The binder covered a patch of β-strands on PulF, a component of the type II secretory pathway. Nonpolar side chains lay in the middle of this patch, with polar and aromatic ones around them, while a helix and nearby loops brought acidic residues to its edges.

The target sequence: MTDDHHPDDDAPAKPEKAKRPQQVYTLVIEVGRKAGDGLPDKATGAALMCYASGVDEAEAVRETVALLKAADLAPLDVSGYGTLEERLAEGDEIDADERALMDRALAENSVVVAQMTPFYD

The starting binder, a nanobody of 118 residues: EVQLVESGGGLVQAGGSLRLSCAASGFTVRTSSVGWYRQAPGKQRVVVASILFGLKLHYPDSVKGRFTISRDNAKNTVYLQMNSLKPEDTAVYYCAKIPSLFGDYNHWGQGTQVTVSS

A model of the two together, with the target as the first chain:
């Protein structure tokens, strides 16, 4: 009778933060007005759709906000639709042009501003 | 392929209400930008309500507090509730898909007439 020996030397005290792959997040950002922001004169703000690479949503949001601030925009609110996989599970139809922008954001580990739509009061 | 079909227009007395419907096909309203526009005779078509990227609701001051855009994602349908109607609201009302990419154009429905009598 042969038995295996299993030395007990791996008592985990605190789990290490697992490395997660980059994913592309779909974000919708509301911006307000700021001098030099380039928005039309009568607009009171704009909504932006962005695709942002990140290991989690928090990183994608931070990178997007930082980019928009560096571009002299005034982000006020961030919402989103999650990852590409989550959008597909919700039944979203993502055409080739939108998918190409999402793929670019992921491949470049970057933020792509896909559209900016001003709104008026 | 992309189609929007408006319904619910008609004649209504000032102070009355109407609800317009926009049945969409060929795209999902959930994440899309969709707007209601109106055009009075001899005037340009102007936005009166929008859902931008499925999340940001917006109204111009002329209708704010009276008009409400909403949607039913299960039916892929967008609505415009119009309350406290005025003769100045008389117009053809259009539903449109606002493109998500730079350089594309709106896709329009056929329009529905709303007439507000004094």
């Amino acid at each position: 009778m042969t038995d295996d020996h299993h030395p007990d030397d791996d008592a985990p005290a605190k789990p290490e933060k697992a490395k997660r792959p980059q994913q592309v997040y779909t974000l919708v950002i509301e911006v307000g007005r700021k001098a030099g922001d380039g928005l039309p004169d009568k607009a009171t703000g704009a909504a932006l759709m962005c695709y942002a690479s990140g290991v989690d949503e928090a990183e994608a949001v931070r990178e997007t906000v930082a980019l928009l601030k560096a571009a002299d925009l005034a982000p006020l609110d961030v919402s989103g639709y999650g990852t590409l996989e989550e959008r597909l599970a919700e039944g979203d139809e993502i055409d080739a042009d939108e998918r190409a922008l999402m793929d670019r954001a992921l491949a470049e580990n970057s933020v792509v501003v896909a559209q900016m739509t001003p709104f008026y009061d | 392929e992309v189609q929007l079909v408006e319904s619910g227009g008609g004649l209504v007395q000032a102070g009355g209400s109407l609800r317009l419907s926009c049945a969409a096909s060929g795209f999902t309203v959930r994440t899309s930008s969709v707007g209601w526009y109106r055009q009075a005779p001899g005037k340009q078509r102007v936005v009166v309500a929008s859902i931008l990227f499925g999340l940001k609701l917006h109204y111009p001051d002329s209708v704010k507090g009276r008009f409400t855009i909403s949607r039913d994602n299960a039916k892929n349908t967008v609505y415009l509730q119009m309350n406290s109607l005025k003769p100045e609201d008389t117009a053809v009302y259009y539903c449109a898909k606002i493109p998500s990419l730079f350089g594309d154009y709106n896709h329009w429905g056929q329009g529905t007439q709303v007439t507000v009598s004094s």

Every structure and binding effect described here was computed, not measured. Residues are numbered sequentially along each chain, with no antibody numbering scheme.

In the starting model, the binder's CDR2 loop lay across the strands, CDR1 met the target's Tyr81 and Asp92, and the backbone of CDR3 hydrogen-bonded to the target's Gln115. Each trial made one substitution in the running best, which at first was the starting design.

## Trial 1: Phe102 to Leu

For binding to the target, Phe102 to Leu was predicted to be roughly neutral. This CDR3 phenylalanine only grazed the target's Gln115, and leucine made no lasting contact. In this design there was apparently little to lose by removing the ring. The starting design remained the running best.

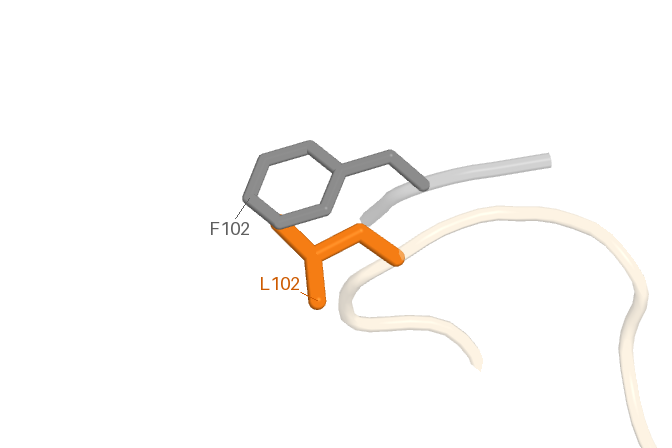
Phe102 to Leu, with the old side chain gray and the new one orange; target residues, blue in these close-ups, are too distant to appear here. The close-ups each come from a single predicted structure, whose polar contacts are dashed; only those that persist from model to model count as bonds in the text.

## Trial 2: Gly54 to Phe

Our calculations indicated that Gly54 to Phe strongly disfavored complex formation. The backbone of this CDR2 glycine had hydrogen-bonded to the target's Tyr81, and the variant could not be placed reliably on the target. The loop may need glycine's small size or its unusual backbone freedom.

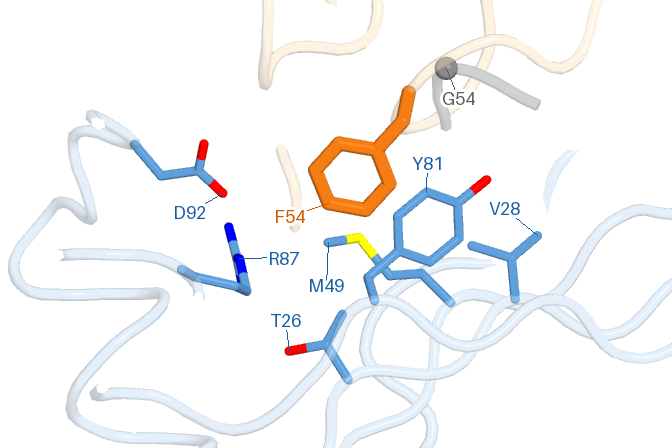
Gly54 to Phe, with target residues including Val28, Met49 and Tyr81.

## Trial 3: Ser32 to Asn

Introduced into the running best, Ser32 to Asn produced a gain in predicted binding. Neither residue at this CDR1 position kept steady contact with the target. Elsewhere, the binder's Tyr59 gained a backbone hydrogen bond to target Asp121, while the binder's Gly54 and His58 lost hydrogen bonds to target Tyr81 and Tyr120, respectively. These shifts do not clearly explain the gain. Asn32 was carried forward.

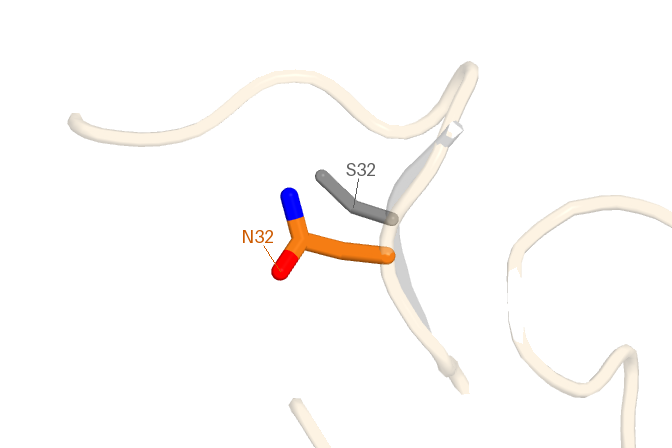
Ser32 to Asn, with no target residue near enough to draw.

## Trial 4: Leu55 to Phe

Leu55 to Phe was highly detrimental to modelled binding. In CDR2, the leucine had rested against the target's Val28, Ser79, Gly80 and Tyr81, whereas phenylalanine gave no dependable arrangement of the complex. Both are hydrophobic, so the likely problem was shape: a broad, rigid ring in a space suited to a smaller, branched side chain.

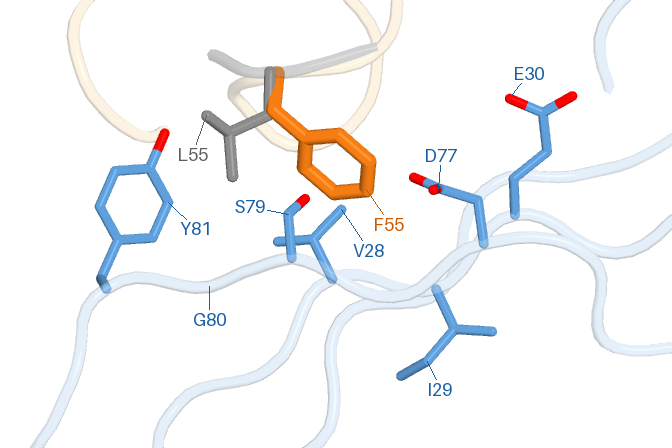
Leu55 to Phe, overlaid on the earlier pose, near target Val28, Ser79, Gly80 and Tyr81.

## Trial 5: Tyr59 to His

By our calculations, Tyr59 to His weighed heavily against complex formation. This CDR2 tyrosine had reached the target's Asp121 through a backbone hydrogen bond, which histidine could in principle also make. Yet the variant's position on the target was uncertain. The contacts do not explain this, though the tyrosine ring may support the nanobody's own structure.

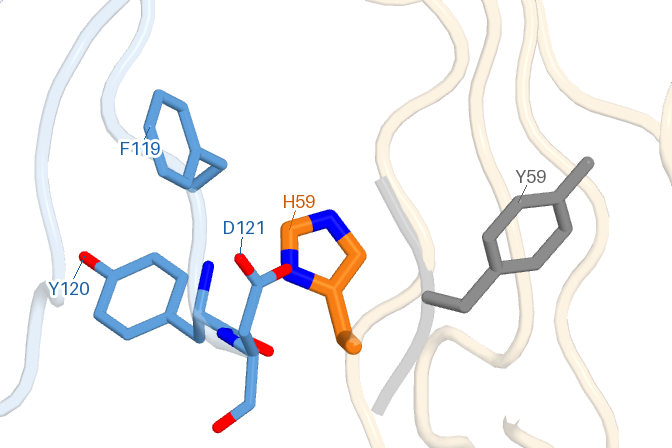
Tyr59 to His, overlaid on the earlier pose, beside target Phe119, Tyr120 and Asp121.

## Trial 6: Phe53 to Asn

In the running best, Phe53 to Asn produced a large loss in predicted binding. This CDR2 ring had sat at the center of the site, against the target's Val28, Ala47, Leu48, Met49, Gln115 and Thr117, with a backbone hydrogen bond to target Tyr81. No convincing complex emerged with asparagine, which is probably too small and polar to cover that largely nonpolar surface.

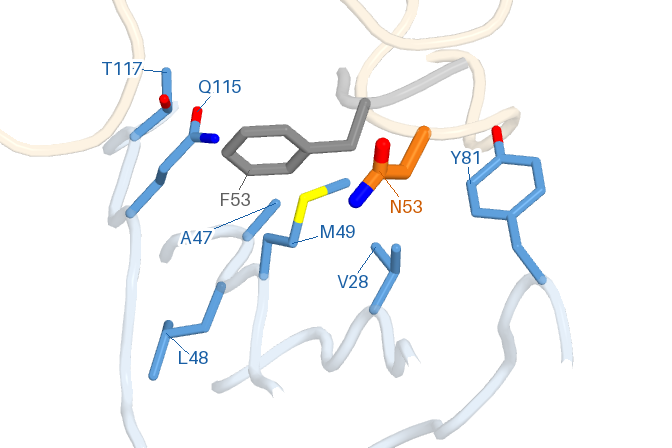
Phe53 to Asn, overlaid on the earlier pose, among target residues including Val28, Ala47, Leu48 and Met49.

## Trial 7: Phe53 to Leu

For binding to the target, Phe53 to Leu was computed to be severely detrimental. Leucine kept the position hydrophobic, but the binder again lacked a well-defined placement. Together with the asparagine result, this suggested that greasiness alone was insufficient, and that the ring's reach and flat face were needed to span the target's strands.

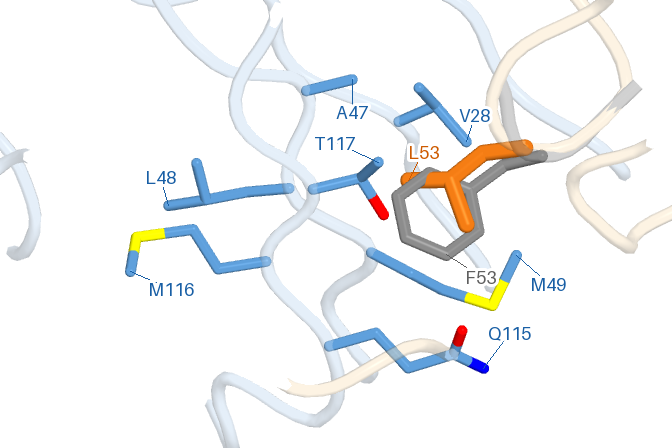
Phe53 to Leu, with target residues including Val28, Met49, Gln115 and Thr117.

## Trial 8: Arg30 to Ser

Our calculations indicated that Arg30 to Ser greatly disfavored the complex. The CDR1 arginine had formed a salt bridge with the target's Asp92, lain against its Tyr81 and Glu90, and made a backbone hydrogen bond to that tyrosine. Serine instead hydrogen-bonded to target Glu93 in a shifted pose, where the binder's Thr31 and Phe53 also lost their links to target Tyr81. The long, charged side chain probably helped hold the binder in register.

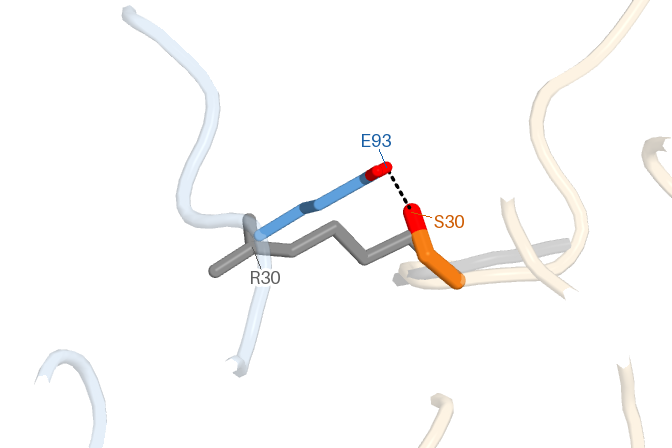
Arg30 to Ser beside target Glu93, with the old binder laid onto the new pose.

## Trial 9: Leu52 to Trp

Placed in the running best, Leu52 to Trp caused a steep loss in modelled binding. This CDR2 leucine had nestled against the target's Ala47, Thr117 and Phe119. With tryptophan, the prediction settled on no trustworthy pose, plausibly because the double ring was too bulky for that space.

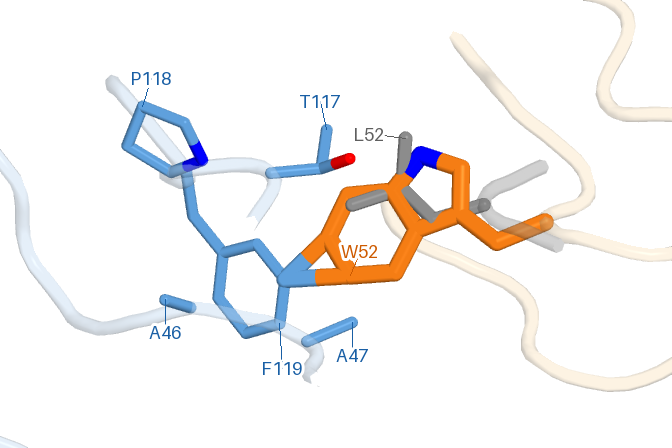
Leu52 to Trp, with target Ala46, Ala47, Thr117, Pro118 and Phe119.

## Trial 10: Thr31 to Gly

Thr31 to Gly was very detrimental to predicted binding. The CDR1 threonine had leaned on the target's Tyr81, while glycine held no steady contact. Backbone hydrogen bonds from the binder's Arg30 and Tyr59 to target Tyr81 and Asp121 also disappeared. Threonine may both supply packing and steady the loop.

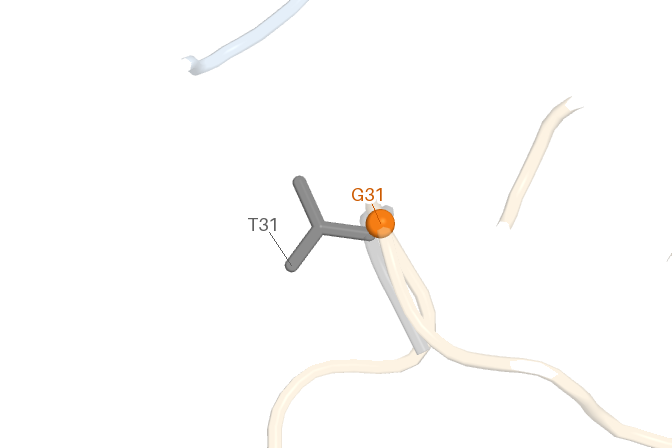
Thr31 to Gly, with the old binder laid onto the new pose and no target residue within drawing range.

## Trial 11: Asn106 to Tyr

The calculations indicated that Asn106 to Tyr strongly favored complex formation. Neither side chain made lasting contact with the target, but other parts of CDR3 became more engaged. The binder's Ile98 now met target Thr117, its Ser100 hydrogen-bonded to the backbone of target Met116, and its Leu101 reached target Pro40. In exchange, the binder's Lys56 and Tyr59 lost contacts with target Ala47 and Asp121.

The effect was presumably indirect, with tyrosine supporting a loop shape that fitted the target's strand. Tyr106 joined Asn32 in the running best.

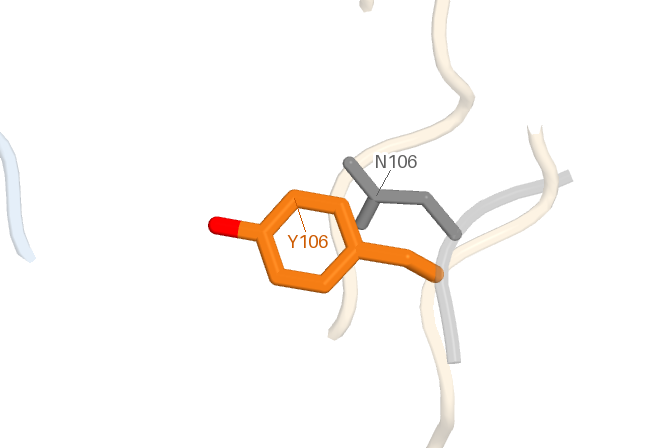
Asn106 to Tyr, with no target residue close enough to show.

## Trial 12: Gly54 to Asp

Introduced into the running best, Gly54 to Asp produced a large loss in computed binding. Glycine by now only brushed the target's Tyr81, whereas aspartate packed against it and formed hydrogen bonds. CDR1 gained contacts too. However, the binder's Leu52 lost target Ala47, and its Phe53 lost target Leu48 and the backbone bond to Tyr81. Making room for a side chain here seemingly disturbed more valuable neighbors.

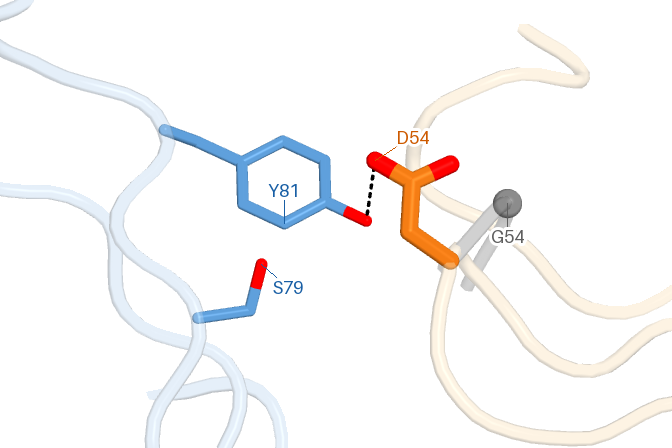
Gly54 to Asp, next to target Ser79 and Tyr81.

## Trial 13: Thr31 to Gln

For binding to the target, Thr31 to Gln was predicted to be highly detrimental. Glutamine kept the contact with target Tyr81 and added hydrogen bonds to target Arg87 and Asp92. Across the interface, though, the binder's His58 lost its hydrogen bond to target Glu30 and its packing against Asp121. New polar contacts must repay the cost of shedding water, and these may not have made up for losing threonine's compact fit.

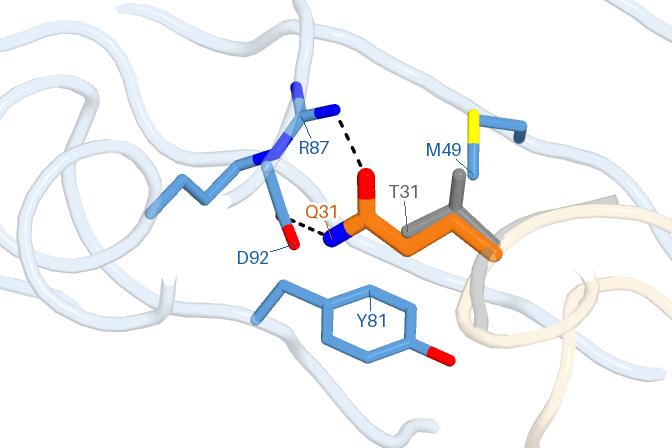
Thr31 to Gln, with target Met49, Tyr81, Arg87 and Asp92.

## Trial 14: Thr31 to Ser

According to our calculations, Thr31 to Ser strongly disfavored the complex. Serine retains threonine's hydroxyl but lacks its methyl group, and it only skimmed the target's Met49, Tyr81 and Arg87. The binder's His58 lost the same contacts as with glutamine. Taken together, the variants here pointed to threonine's short, branched shape as the useful feature.

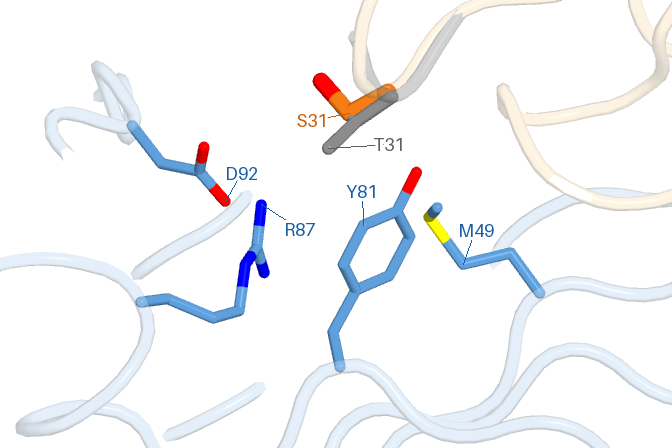
Thr31 to Ser, with target Met49, Tyr81, Arg87 and Asp92.

## Trial 15: Leu52 to Phe

In the running best, Leu52 to Phe produced a loss in predicted binding. Phenylalanine touched the same target residues as leucine, Ala47, Thr117 and Phe119, but the binder's His58 gave up contacts with target Glu30 and Asp121. Extra bulk may have nudged CDR2 out of place, which would fit the heavier penalty seen with tryptophan.

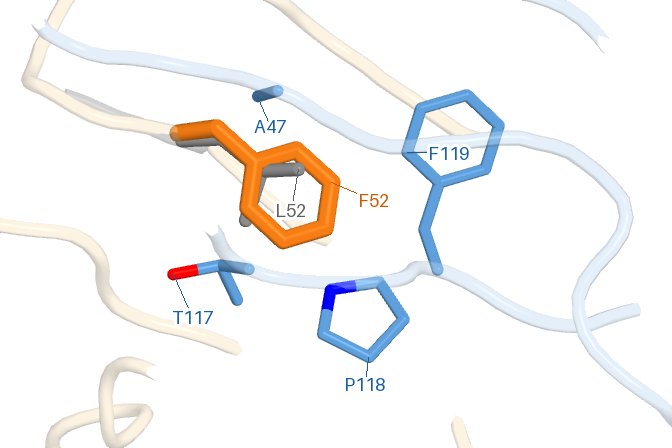
Leu52 to Phe, with target Ala47, Thr117, Pro118 and Phe119.

## Trial 16: Phe102 to Tyr

Phe102 to Tyr was detrimental to modelled binding. With Tyr106 present in the binder, Phe102 lay along the target's Val113, Ala114, Gln115 and Met116. Tyrosine kept only Gln115 and Met116, and the binder's Ile98 lost target Thr117. The added hydroxyl probably fitted poorly there. Leucine's earlier neutrality came in a design where this position was hardly engaged, so it may not carry over.

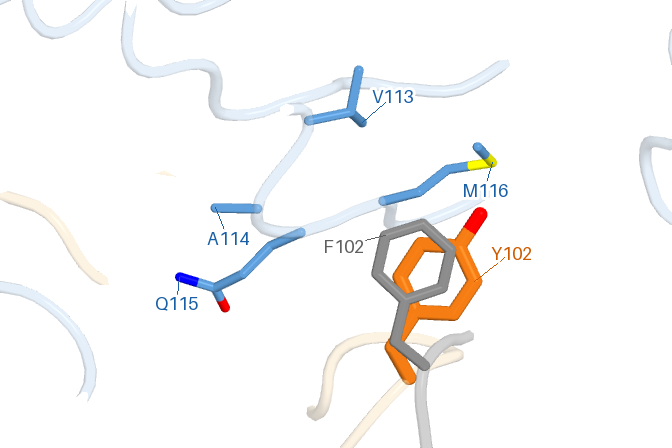
Phe102 to Tyr, alongside target Val113, Ala114, Gln115 and Met116.

## Trial 17: Pro99 to Leu

Our calculations indicated that Pro99 to Leu greatly disfavored complex formation. The backbone of this CDR3 proline had hydrogen-bonded to the target's Thr117, while leucine made only glancing contact with target Gln115. The binder's Ser100 gained contacts, but its Arg30, Leu55 and His58 each lost some. Proline's rigidity likely held CDR3 in a shape compatible with the rest of the interface.

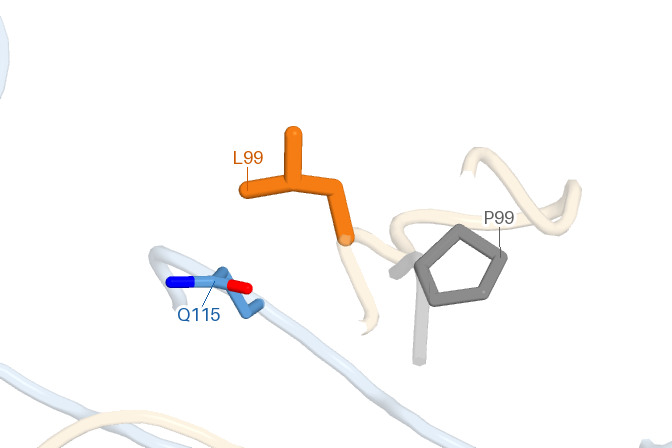
Pro99 to Leu, near target Gln115.

## Trial 18: Arg30 to Val

Introduced into the running best, Arg30 to Val produced a sharp loss in computed binding. Valine preserved the backbone hydrogen bond to target Tyr81, but neither arginine's packing nor its salt bridge to target Asp92. In CDR3, Ser100 and Leu101 also lost contacts. Arginine's reach and charge appeared to be worth having, even with the target's positively charged Arg87 nearby.

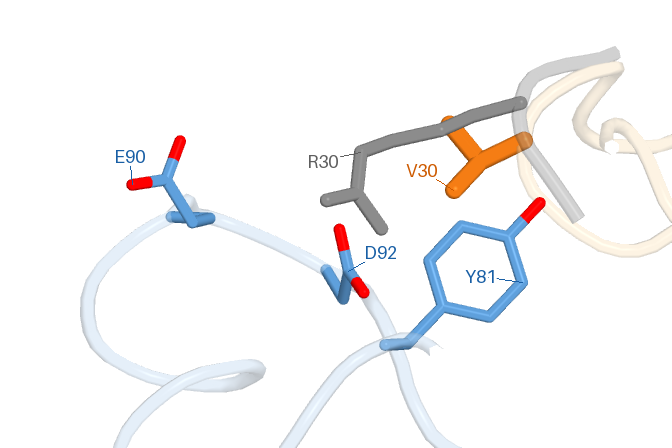
Arg30 to Val, with target Tyr81, Glu90 and Asp92.

## Trial 19: Arg30 to Leu

For binding to the target, Arg30 to Leu was predicted to be severely detrimental. Leucine kept the backbone bond to target Tyr81 and touched target Asp92, but could not form a salt bridge. The binder's Ile98 also lost target Thr117. As with serine and valine, a shorter, uncharged residue seemed a poor match for this acidic edge.

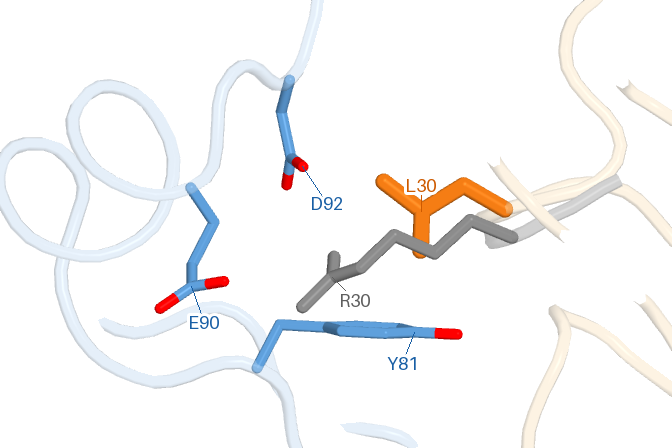
Arg30 to Leu, with target Tyr81, Glu90 and Asp92.

## What this target wants from a binder

The best design overall carried Ser32 to Asn and Asn106 to Tyr, and its predicted binding was far better than that of the start.

Its sequence: EVQLVESGGGLVQAGGSLRLSCAASGFTVRTNSVGWYRQAPGKQRVVVASILFGLKLHYPDSVKGRFTISRDNAKNTVYLQMNSLKPEDTAVYYCAKIPSLFGDYYHWGQGTQVTVSS

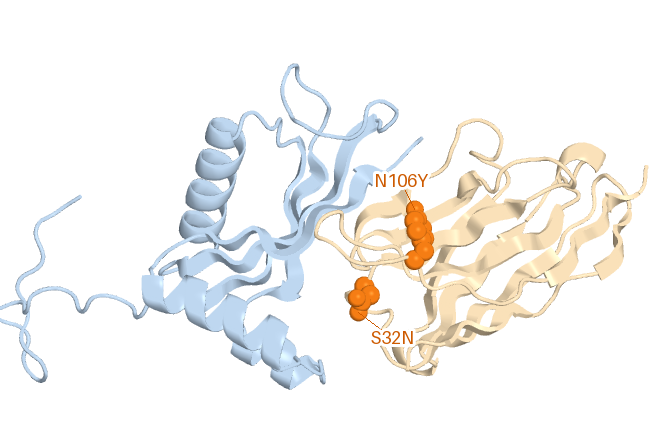
The whole final complex, with the target pale blue, the binder pale orange and the substituted side chains, Asn32 and Tyr106, as orange spheres.

The predictions favored a closely fitted hydrophobic center in CDR2: phenylalanine at 53 over the target's Val28 and Ala47 to Met49, leucines at 52 and 55, and glycine at 54. Around it, the binder's Lys56 formed a salt bridge with target Asp77 and its His58 hydrogen-bonded to target Glu30 and Asp121, though neither position was varied. Tyrosine was preferred to histidine at 59. In CDR1, the models favored arginine at 30 to pair with target Asp92, and threonine at 31 against target Tyr81.

In CDR3, they favored proline at 99 and phenylalanine over tyrosine at 102, with the loop running along the target's strand from Val113 to Pro118. Asparagine at binder position 32 and tyrosine at 106 helped without steady target contacts, presumably by shaping their loops.

The predictions argued against enlarging the CDR2 leucines, shrinking the central ring, giving position 54 a side chain, reshaping Thr31 or removing the charge at 30. Extra hydrogen bonds were no remedy when established contacts loosened elsewhere.